Side-chain replacements in a minibinder against a carrier domain protein

The target is a carrier domain-containing protein from Chloroflexota: MEITEIKEKLRTFICTELLNNPDYPLQDDEPIITSGLMDSFSLAQIGVFAEIEFSVYIPDADLTVDAMDTLNQIAMRIAREVNK

The starting binder has 93 residues: SLAAEIALKTAQAMLKKLKNEIKNILNYIDEELKENISGFFDFLLEKVSKGELTVMQAGRLIFFLIAEIKNHPELKEFAEKQLEKFKKAVEAQ

Predicted complex (target, then binder):
């Protein structure tokens, strides 16, 4: 699965389910947690989404603000697990 | 720790039981099911308060439950109210 497909599925999920605004124009490198758009607790929901949607497991230790504050960062982390 | 291992295994067993109960819903929401969901959140909050589960471990279990019930609006609404209570209680600690 290409990273572009992963990013677009993530963008839809984040905007619809986490931001409650499907029309929010989320940019690829826009800070999401440090900007205050969502809290770090929502990283648990991203981890669950990765398991359900992509059949990949991201360890809790890697669900961090430093590693997962933008759409690009989250998508690249998922793609790394998909390509193992 | 042994206590942390037991807490996680117990929480996973509770989630599995809830998933099975949710699968058996035809078109009726059982008050017993709502009580079991509430008990699941209470258990998670207790173990997080004791340091036997992390907030992230509890969060993943909660969001697996929410994903299972997304097609049941009354249950979803109930679980989301429980989630907000959980988040407030964790913040107060």
């Amino acid at each position: 699965m290409e990273i572009t497909e992963i990013k677009e599925k993530l963008r839809t999920f984040i905007c619809t389910e986490l931001l409650n605004n499907p029309d929010y124009p989320l940019q690829d490198d826009e800070p999401i947690i440090t900007s205050g758009l969502m809290d770090s607790f929502s990283l648990a929901q991203i981890g669950v989404f990765a398991e359900i949607e992509f059949s990949v497991y991201i360890p809790d230790a890697d669900l961090t603000v430093d590693a997962m504050d933008t759409l690009n960062q989250i998508a690249m982390r998922i793609a790394r697990e998909v390509n193992k | 720790s042994l206590a942390a291992e037991i807490a996680l295994k117990t929480a996973q067993a509770m989630l599995k039981k809830l998933k099975n109960e949710i699968k058996n819903i035809l078109n009726y929401i059982d008050e017993e099911l709502k009580e079991n969901i509430s008990g699941f959140f209470d258990f998670l909050l207790e173990k997080v308060s004791k340091g036997e589960l992390t907030v992230m471990q509890a969060g993943r279990l909660i969001f697996f439950l929410i994903a299972e019930i997304k097609n049941h609006p009354e249950l979803k609404e109930f679980a989301e109210k429980q989630l907000e209570k959980f988040k407030k209680a964790v913040e107060a600690q």

The site centres on a helical stretch of the target, where F41, L43, A44, G47, V48 and I52 form a largely nonpolar surface bordered by acidic D39, E51 and D60. The binder meets it with helices 3 and 4. Nothing here is measured: all structures and effects on binding are computed. Each design is made from and compared with the reference, the best so far, which is initially the starting binder.

Binder F63, in helix 3, rests against target F41, A44, Q45 and V48. Is F63->L predicted to be affinity-enhancing, affinity-reducing or neutral? Strongly affinity-reducing. No reliable bound arrangement emerges, perhaps because leucine fills this patch less fully than an aromatic ring.

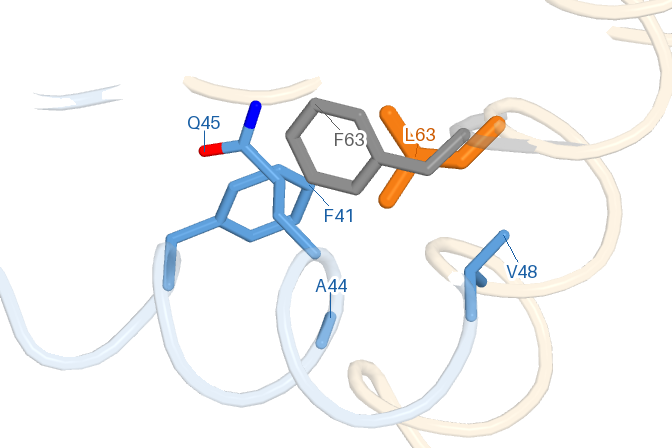
Binder F63->L beside target F41, A44, Q45 and V48, with the old side chain gray, the new one orange and target residues blue. Here and below, any dashes link polar atoms that lie close in one sampled model; the description keeps to bonds found in a majority of the models.

Binder K87, in helix 4, forms a salt bridge with target D39 and touches target F41. Is the K87->Y design a poorer binder than the reference? Yes, it is predicted to be far poorer, and its placement is uncertain. Losing the positive charge opposite D39 is a likely cause.

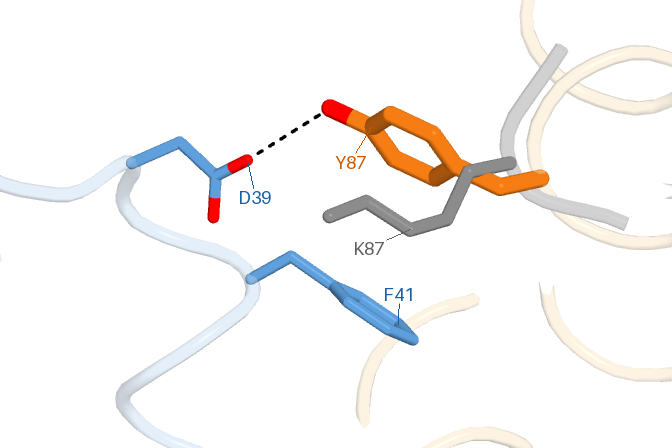
Binder K87->Y with target D39 and F41.

In helix 3, binder M56 lies against target L43, A44, D60 and L63, while binder Q57 grazes that same D60. Is binding lower or higher after M56->Y with Q57->H? Much lower, by prediction, with no dependable complex. A rigid ring may fit poorly where flexible methionine sits, but either replacement could be responsible.

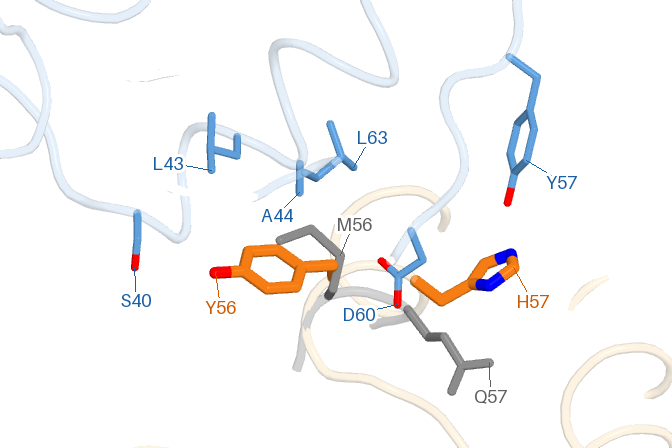
Binder M56->Y and Q57->H with target S40, L43, A44, Y57, D60 and L63.

Binder G59, a turn along from M56, lightly brushes target F41 and A44. Does a design with M56->K and G59->F gain or lose affinity? It loses much of its predicted affinity and has no clear docking position. Lysine may put charge on a partly nonpolar patch, and phenylalanine may crowd the target helix; their effects cannot be separated.

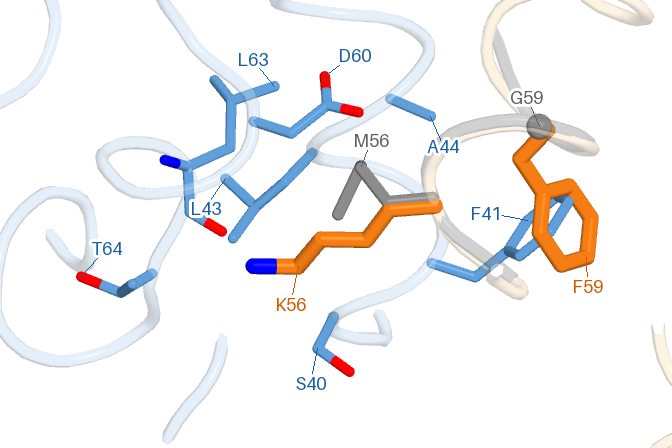
Binder M56->K and G59->F, overlaid on the reference pose, with target S40, F41, L43, A44, D60, L63 and T64.

In helix 4, binder K76 just reaches target E17, and binder F86 leans on target F41. Is it true that K76->Q with F86->S weakens binding? Yes, modelled binding is far weaker, and the new contacts are unresolved. Small, polar serine plausibly leaves F41 less covered, although its effect is not isolated.

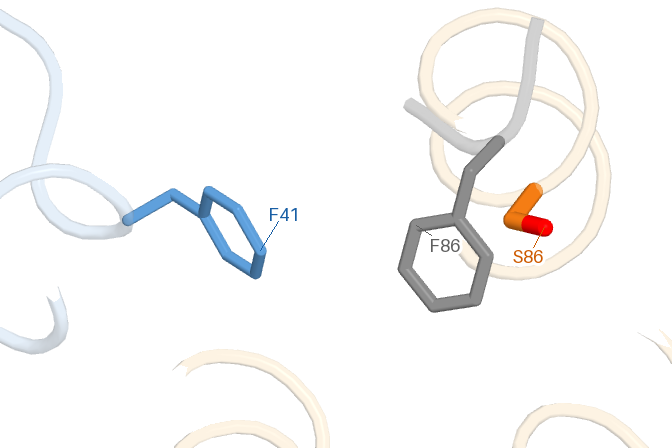
Binder F86->S with target F41.

Binder F64 touches target V48, E51 and I52, next to the patch under binder F63. Could F63->L with F64->L boost binding? No, the pair is predicted to reduce it. Binder L63 keeps the partners of the old ring, but binder L64 reaches only target V48. Binder V55 and F86 lose target F41, while binder R60 gains target L63. Smaller side chains seem to loosen the packing, though the contacts do not explain why the loss is milder than with F63->L alone.

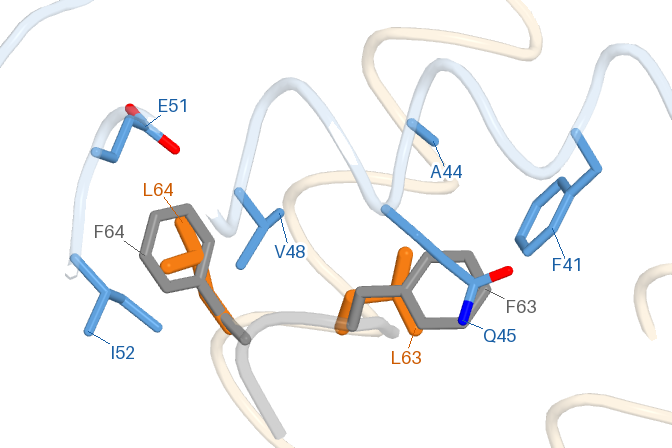
Binder F63->L and F64->L with target F41, A44, Q45, V48, E51 and I52.

Binder L83, in helix 4, contacts target F41, and binder K76 skims target E17. Does K76->E with L83->F count as affinity-enhancing, affinity-reducing or neutral? It is computed to be strongly affinity-reducing. Binder F83 still meets target F41, and binder E76 has no lasting target contact. Crowding by the ring or repulsion from the acidic target is possible, but the contacts establish neither.

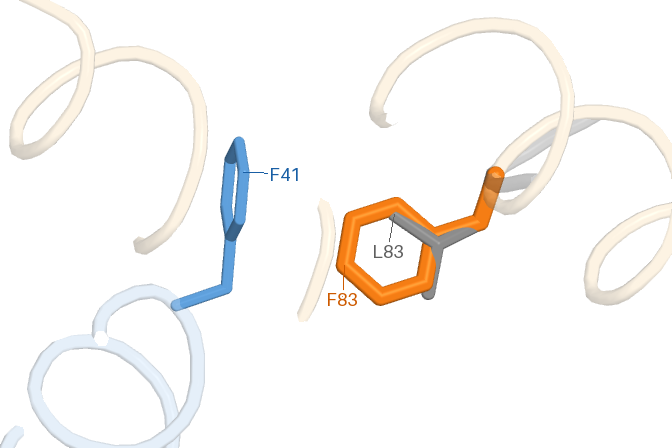
Binder L83->F with target F41.

F63->N puts an amide in place of the binder ring covering target F41, A44, Q45 and V48. Does this make a poorer binder than the reference? Yes, a far poorer one in the prediction, without a trustworthy placement. Asparagine is probably too small and polar for this surface.

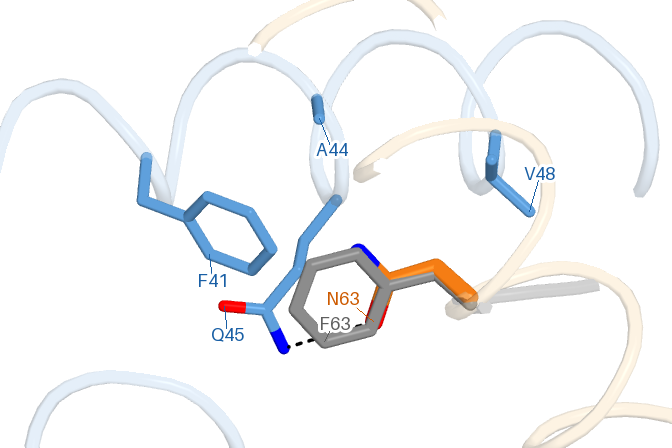
Binder F63->N with target F41, A44, Q45 and V48.

Binder K47, in helix 2, makes no persistent contact with the target. Is predicted binding lower or higher after K47->Q? Higher, and this design becomes the reference, carrying Q47 forward. Glutamine does not engage the target either, so contacts do not explain the gain. An indirect effect on the binder's fold is possible.

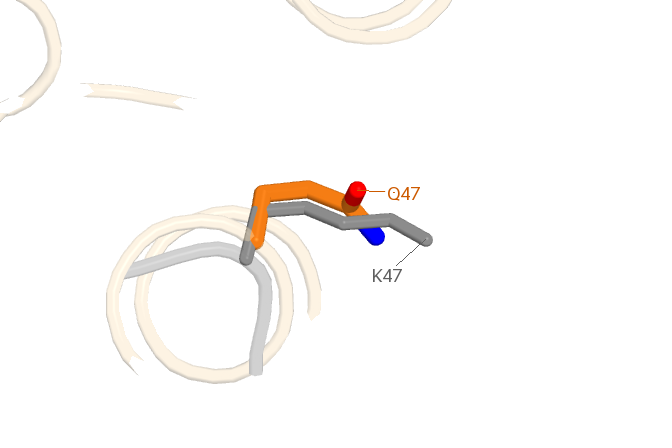
Binder K47->Q, with no target residue close enough to show.

Binder R60, in helix 3, lies along target A44, G47, V48 and Y57, forms salt bridges with target E51 and D60, and hydrogen-bonds to the backbone of target I58. Binder K87 pairs with target D39. Does R60->N with K87->Y gain or lose affinity? It loses predicted affinity heavily, leaving no convincing complex. Removing positive charges that face the target's acids is the likely reason.

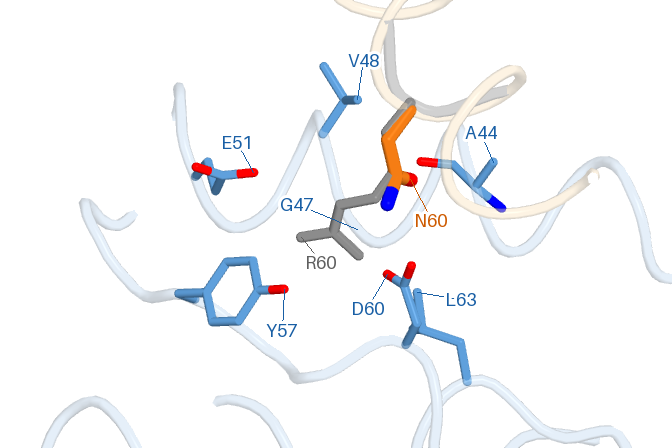
Binder R60->N, overlaid on the reference pose, with target A44, G47, V48, E51, Y57, D60 and L63.

F64->K replaces the binder ring lying on target V48, E51 and I52. Would you agree with a colleague who expects poorer binding? Yes, the prediction is poorer. Binder K64 keeps target V48 and forms a salt bridge with target E51, but loses target I52. The charge pair apparently does not repay the lost nonpolar packing.

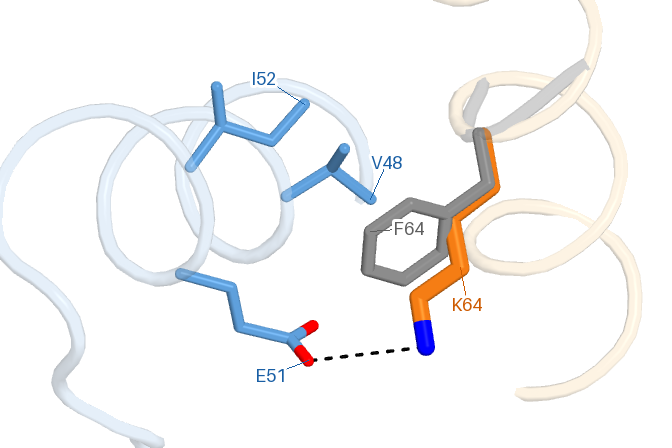
Binder F64->K with target V48, E51 and I52.

Neither binder L26, in a loop, nor binder I69, in helix 3, touches the target consistently. Could L26->E with I69->V boost binding? Yes, a boost is predicted, and both replacements join Q47 in the new reference. Both positions remain off the interface, so contacts offer no explanation. Glutamate may suit a loop exposed to water, but neither replacement can take the credit alone.

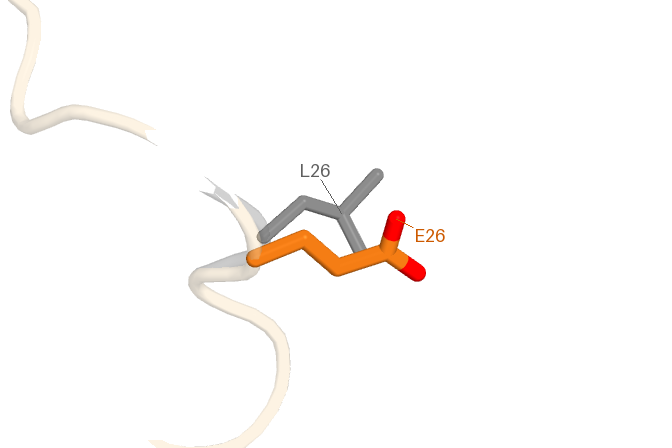
Binder L26->E, with no target residue close enough to show.

In this reference, binder F63 still covers target F41, A44, Q45 and V48. How would you categorise F63->L here: affinity-enhancing, affinity-reducing or neutral? Strongly affinity-reducing, by prediction, and again the binder cannot be placed reliably. The changes elsewhere do not appear to relax the preference for the ring.

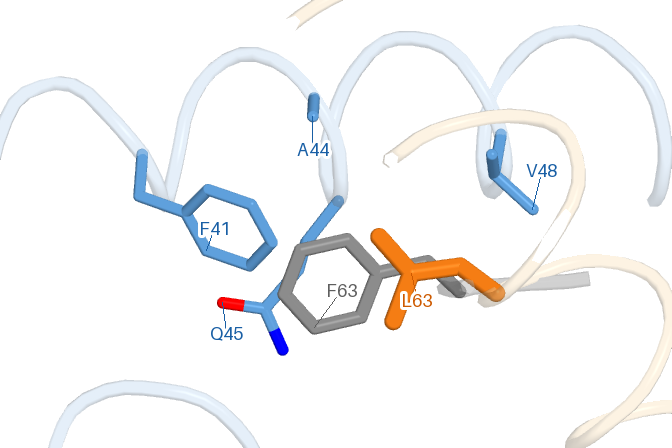
Binder F63->L with target F41, A44, Q45 and V48.

R60->Y with F63->T alters both the binder arginine bridging target E51 and D60 and the binder ring over target A44 and V48. Is this design a poorer binder than the reference? Yes, its computed binding is far poorer and its bound geometry unclear. Lost salt bridges and reduced nonpolar cover could each contribute.

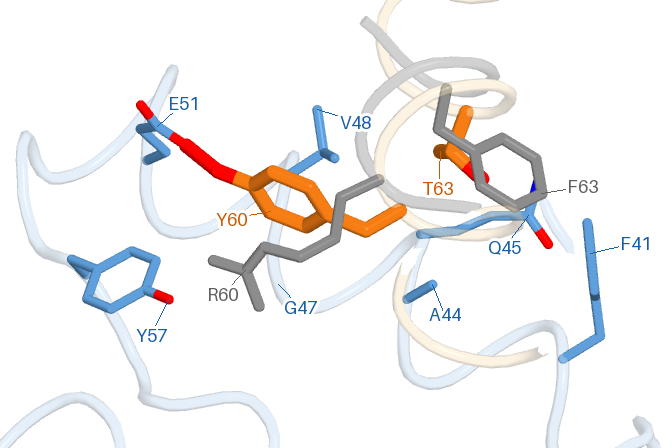
Binder R60->Y and F63->T with target F41, A44, Q45, G47, V48, E51 and Y57.

Together, binder F63 and F64 span the target helix from F41 to I52. Is binding lower or higher after F63->Y with F64->E? It is predicted to be much lower. Binder Y63 retains the old ring's partners, while binder E64 packs only against target V48 and sits near the like charge of target E51. Binder R60 also loses target V48. Repulsion is a plausible cause, though a cost from tyrosine's hydroxyl cannot be excluded.

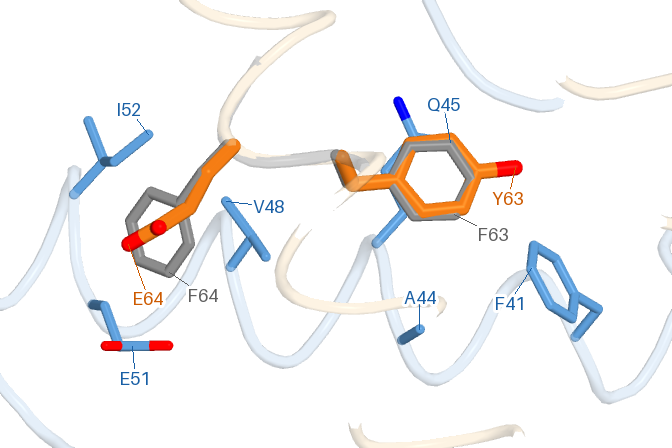
Binder F63->Y and F64->E with target F41, A44, Q45, V48, E51 and I52.

Binder R60 links target E51, D60 and the I58 backbone. Does the design with R60->N alone gain or lose affinity? It suffers a large predicted loss, with no well-defined docking. This isolates the arginine's importance: short, neutral asparagine presumably matches neither its reach nor its charge.

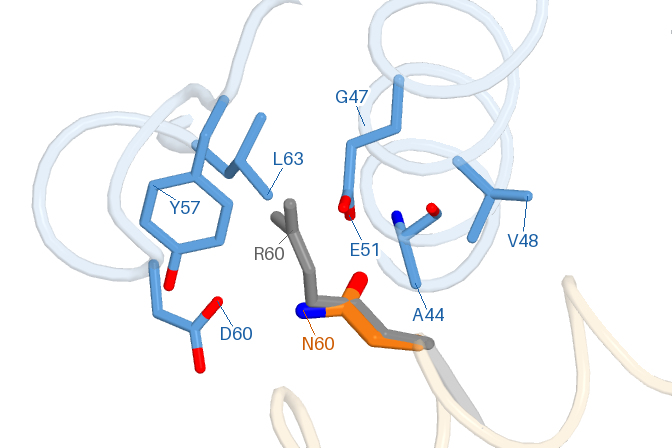
Binder R60->N, overlaid on the reference pose, with target A44, G47, V48, E51, Y57, D60 and L63.

K87->M puts an uncharged chain of similar shape where the binder's lysine meets target D39 and F41. Is it true that this design binds more poorly than the reference? Yes, it is expected to bind far more poorly, and its contacts cannot be assigned. Since methionine could offer similar packing, the missing charge is the likelier cause.

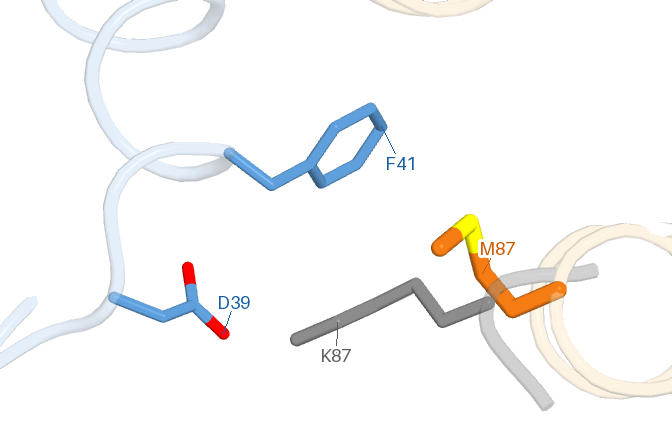
Binder K87->M with target D39 and F41.

Could K87->F, which sets a ring in place of the binder lysine touching target F41 and D39, boost binding? No, modelled binding falls sharply, and no credible arrangement results. As with tyrosine and methionine, added nonpolar surface seems unable to replace the salt bridge.

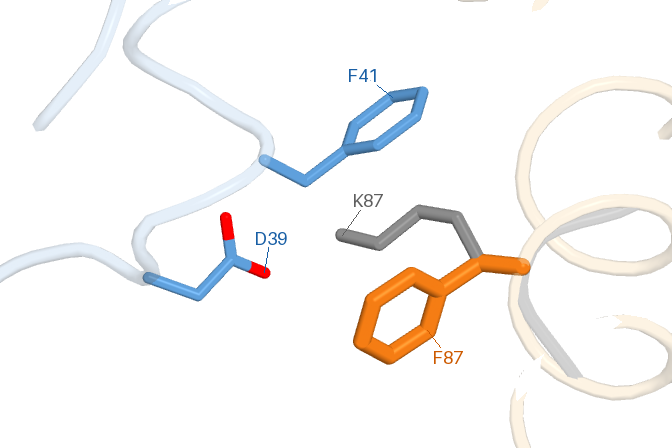
Binder K87->F, overlaid on the reference pose, with target D39 and F41.

The best design overall carries K47->Q, L26->E and I69->V: SLAAEIALKTAQAMLKKLKNEIKNIENYIDEELKENISGFFDFLLEQVSKGELTVMQAGRLIFFLIAEVKNHPELKEFAEKQLEKFKKAVEAQ

Its predicted binding is far better than that of the starting binder. Its interface is modelled with confidence and keeps the starting contacts, which suggests that the gain is indirect.

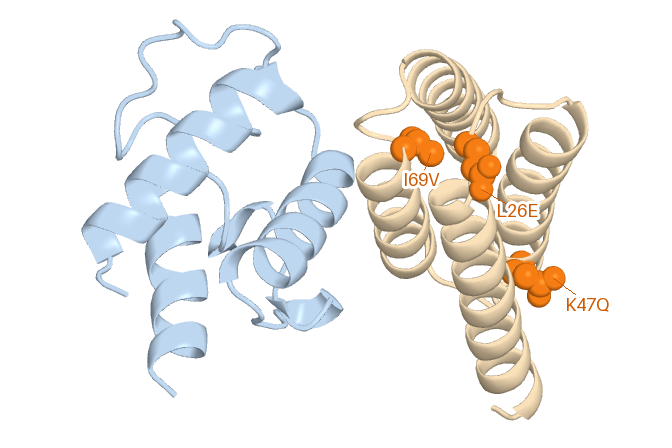
The final complex, with the target pale blue, the binder pale orange and the side chains that differ from the start as orange spheres.

For this target, the predictions favor a nonpolar centre flanked by positive charges. On the binder, they favor phenylalanine at 63 and 64 over the target helix, arginine at 60 between target E51 and D60, and lysine at 87 opposite target D39. They also support keeping binder M56 as a flexible partner for target L43 and L63, and nonpolar binder V55, L83 and F86 around target F41. That support is weaker, since V55 is never varied and the others change only in paired replacements.

The predictions argue against shrinking the binder's central rings, removing the charge at binder 60 or 87, or putting either charge at binder 64. More tentatively, they discourage extra bulk at binder 56, 59 and 83. What they favor is leaving the contact face intact and varying positions away from it.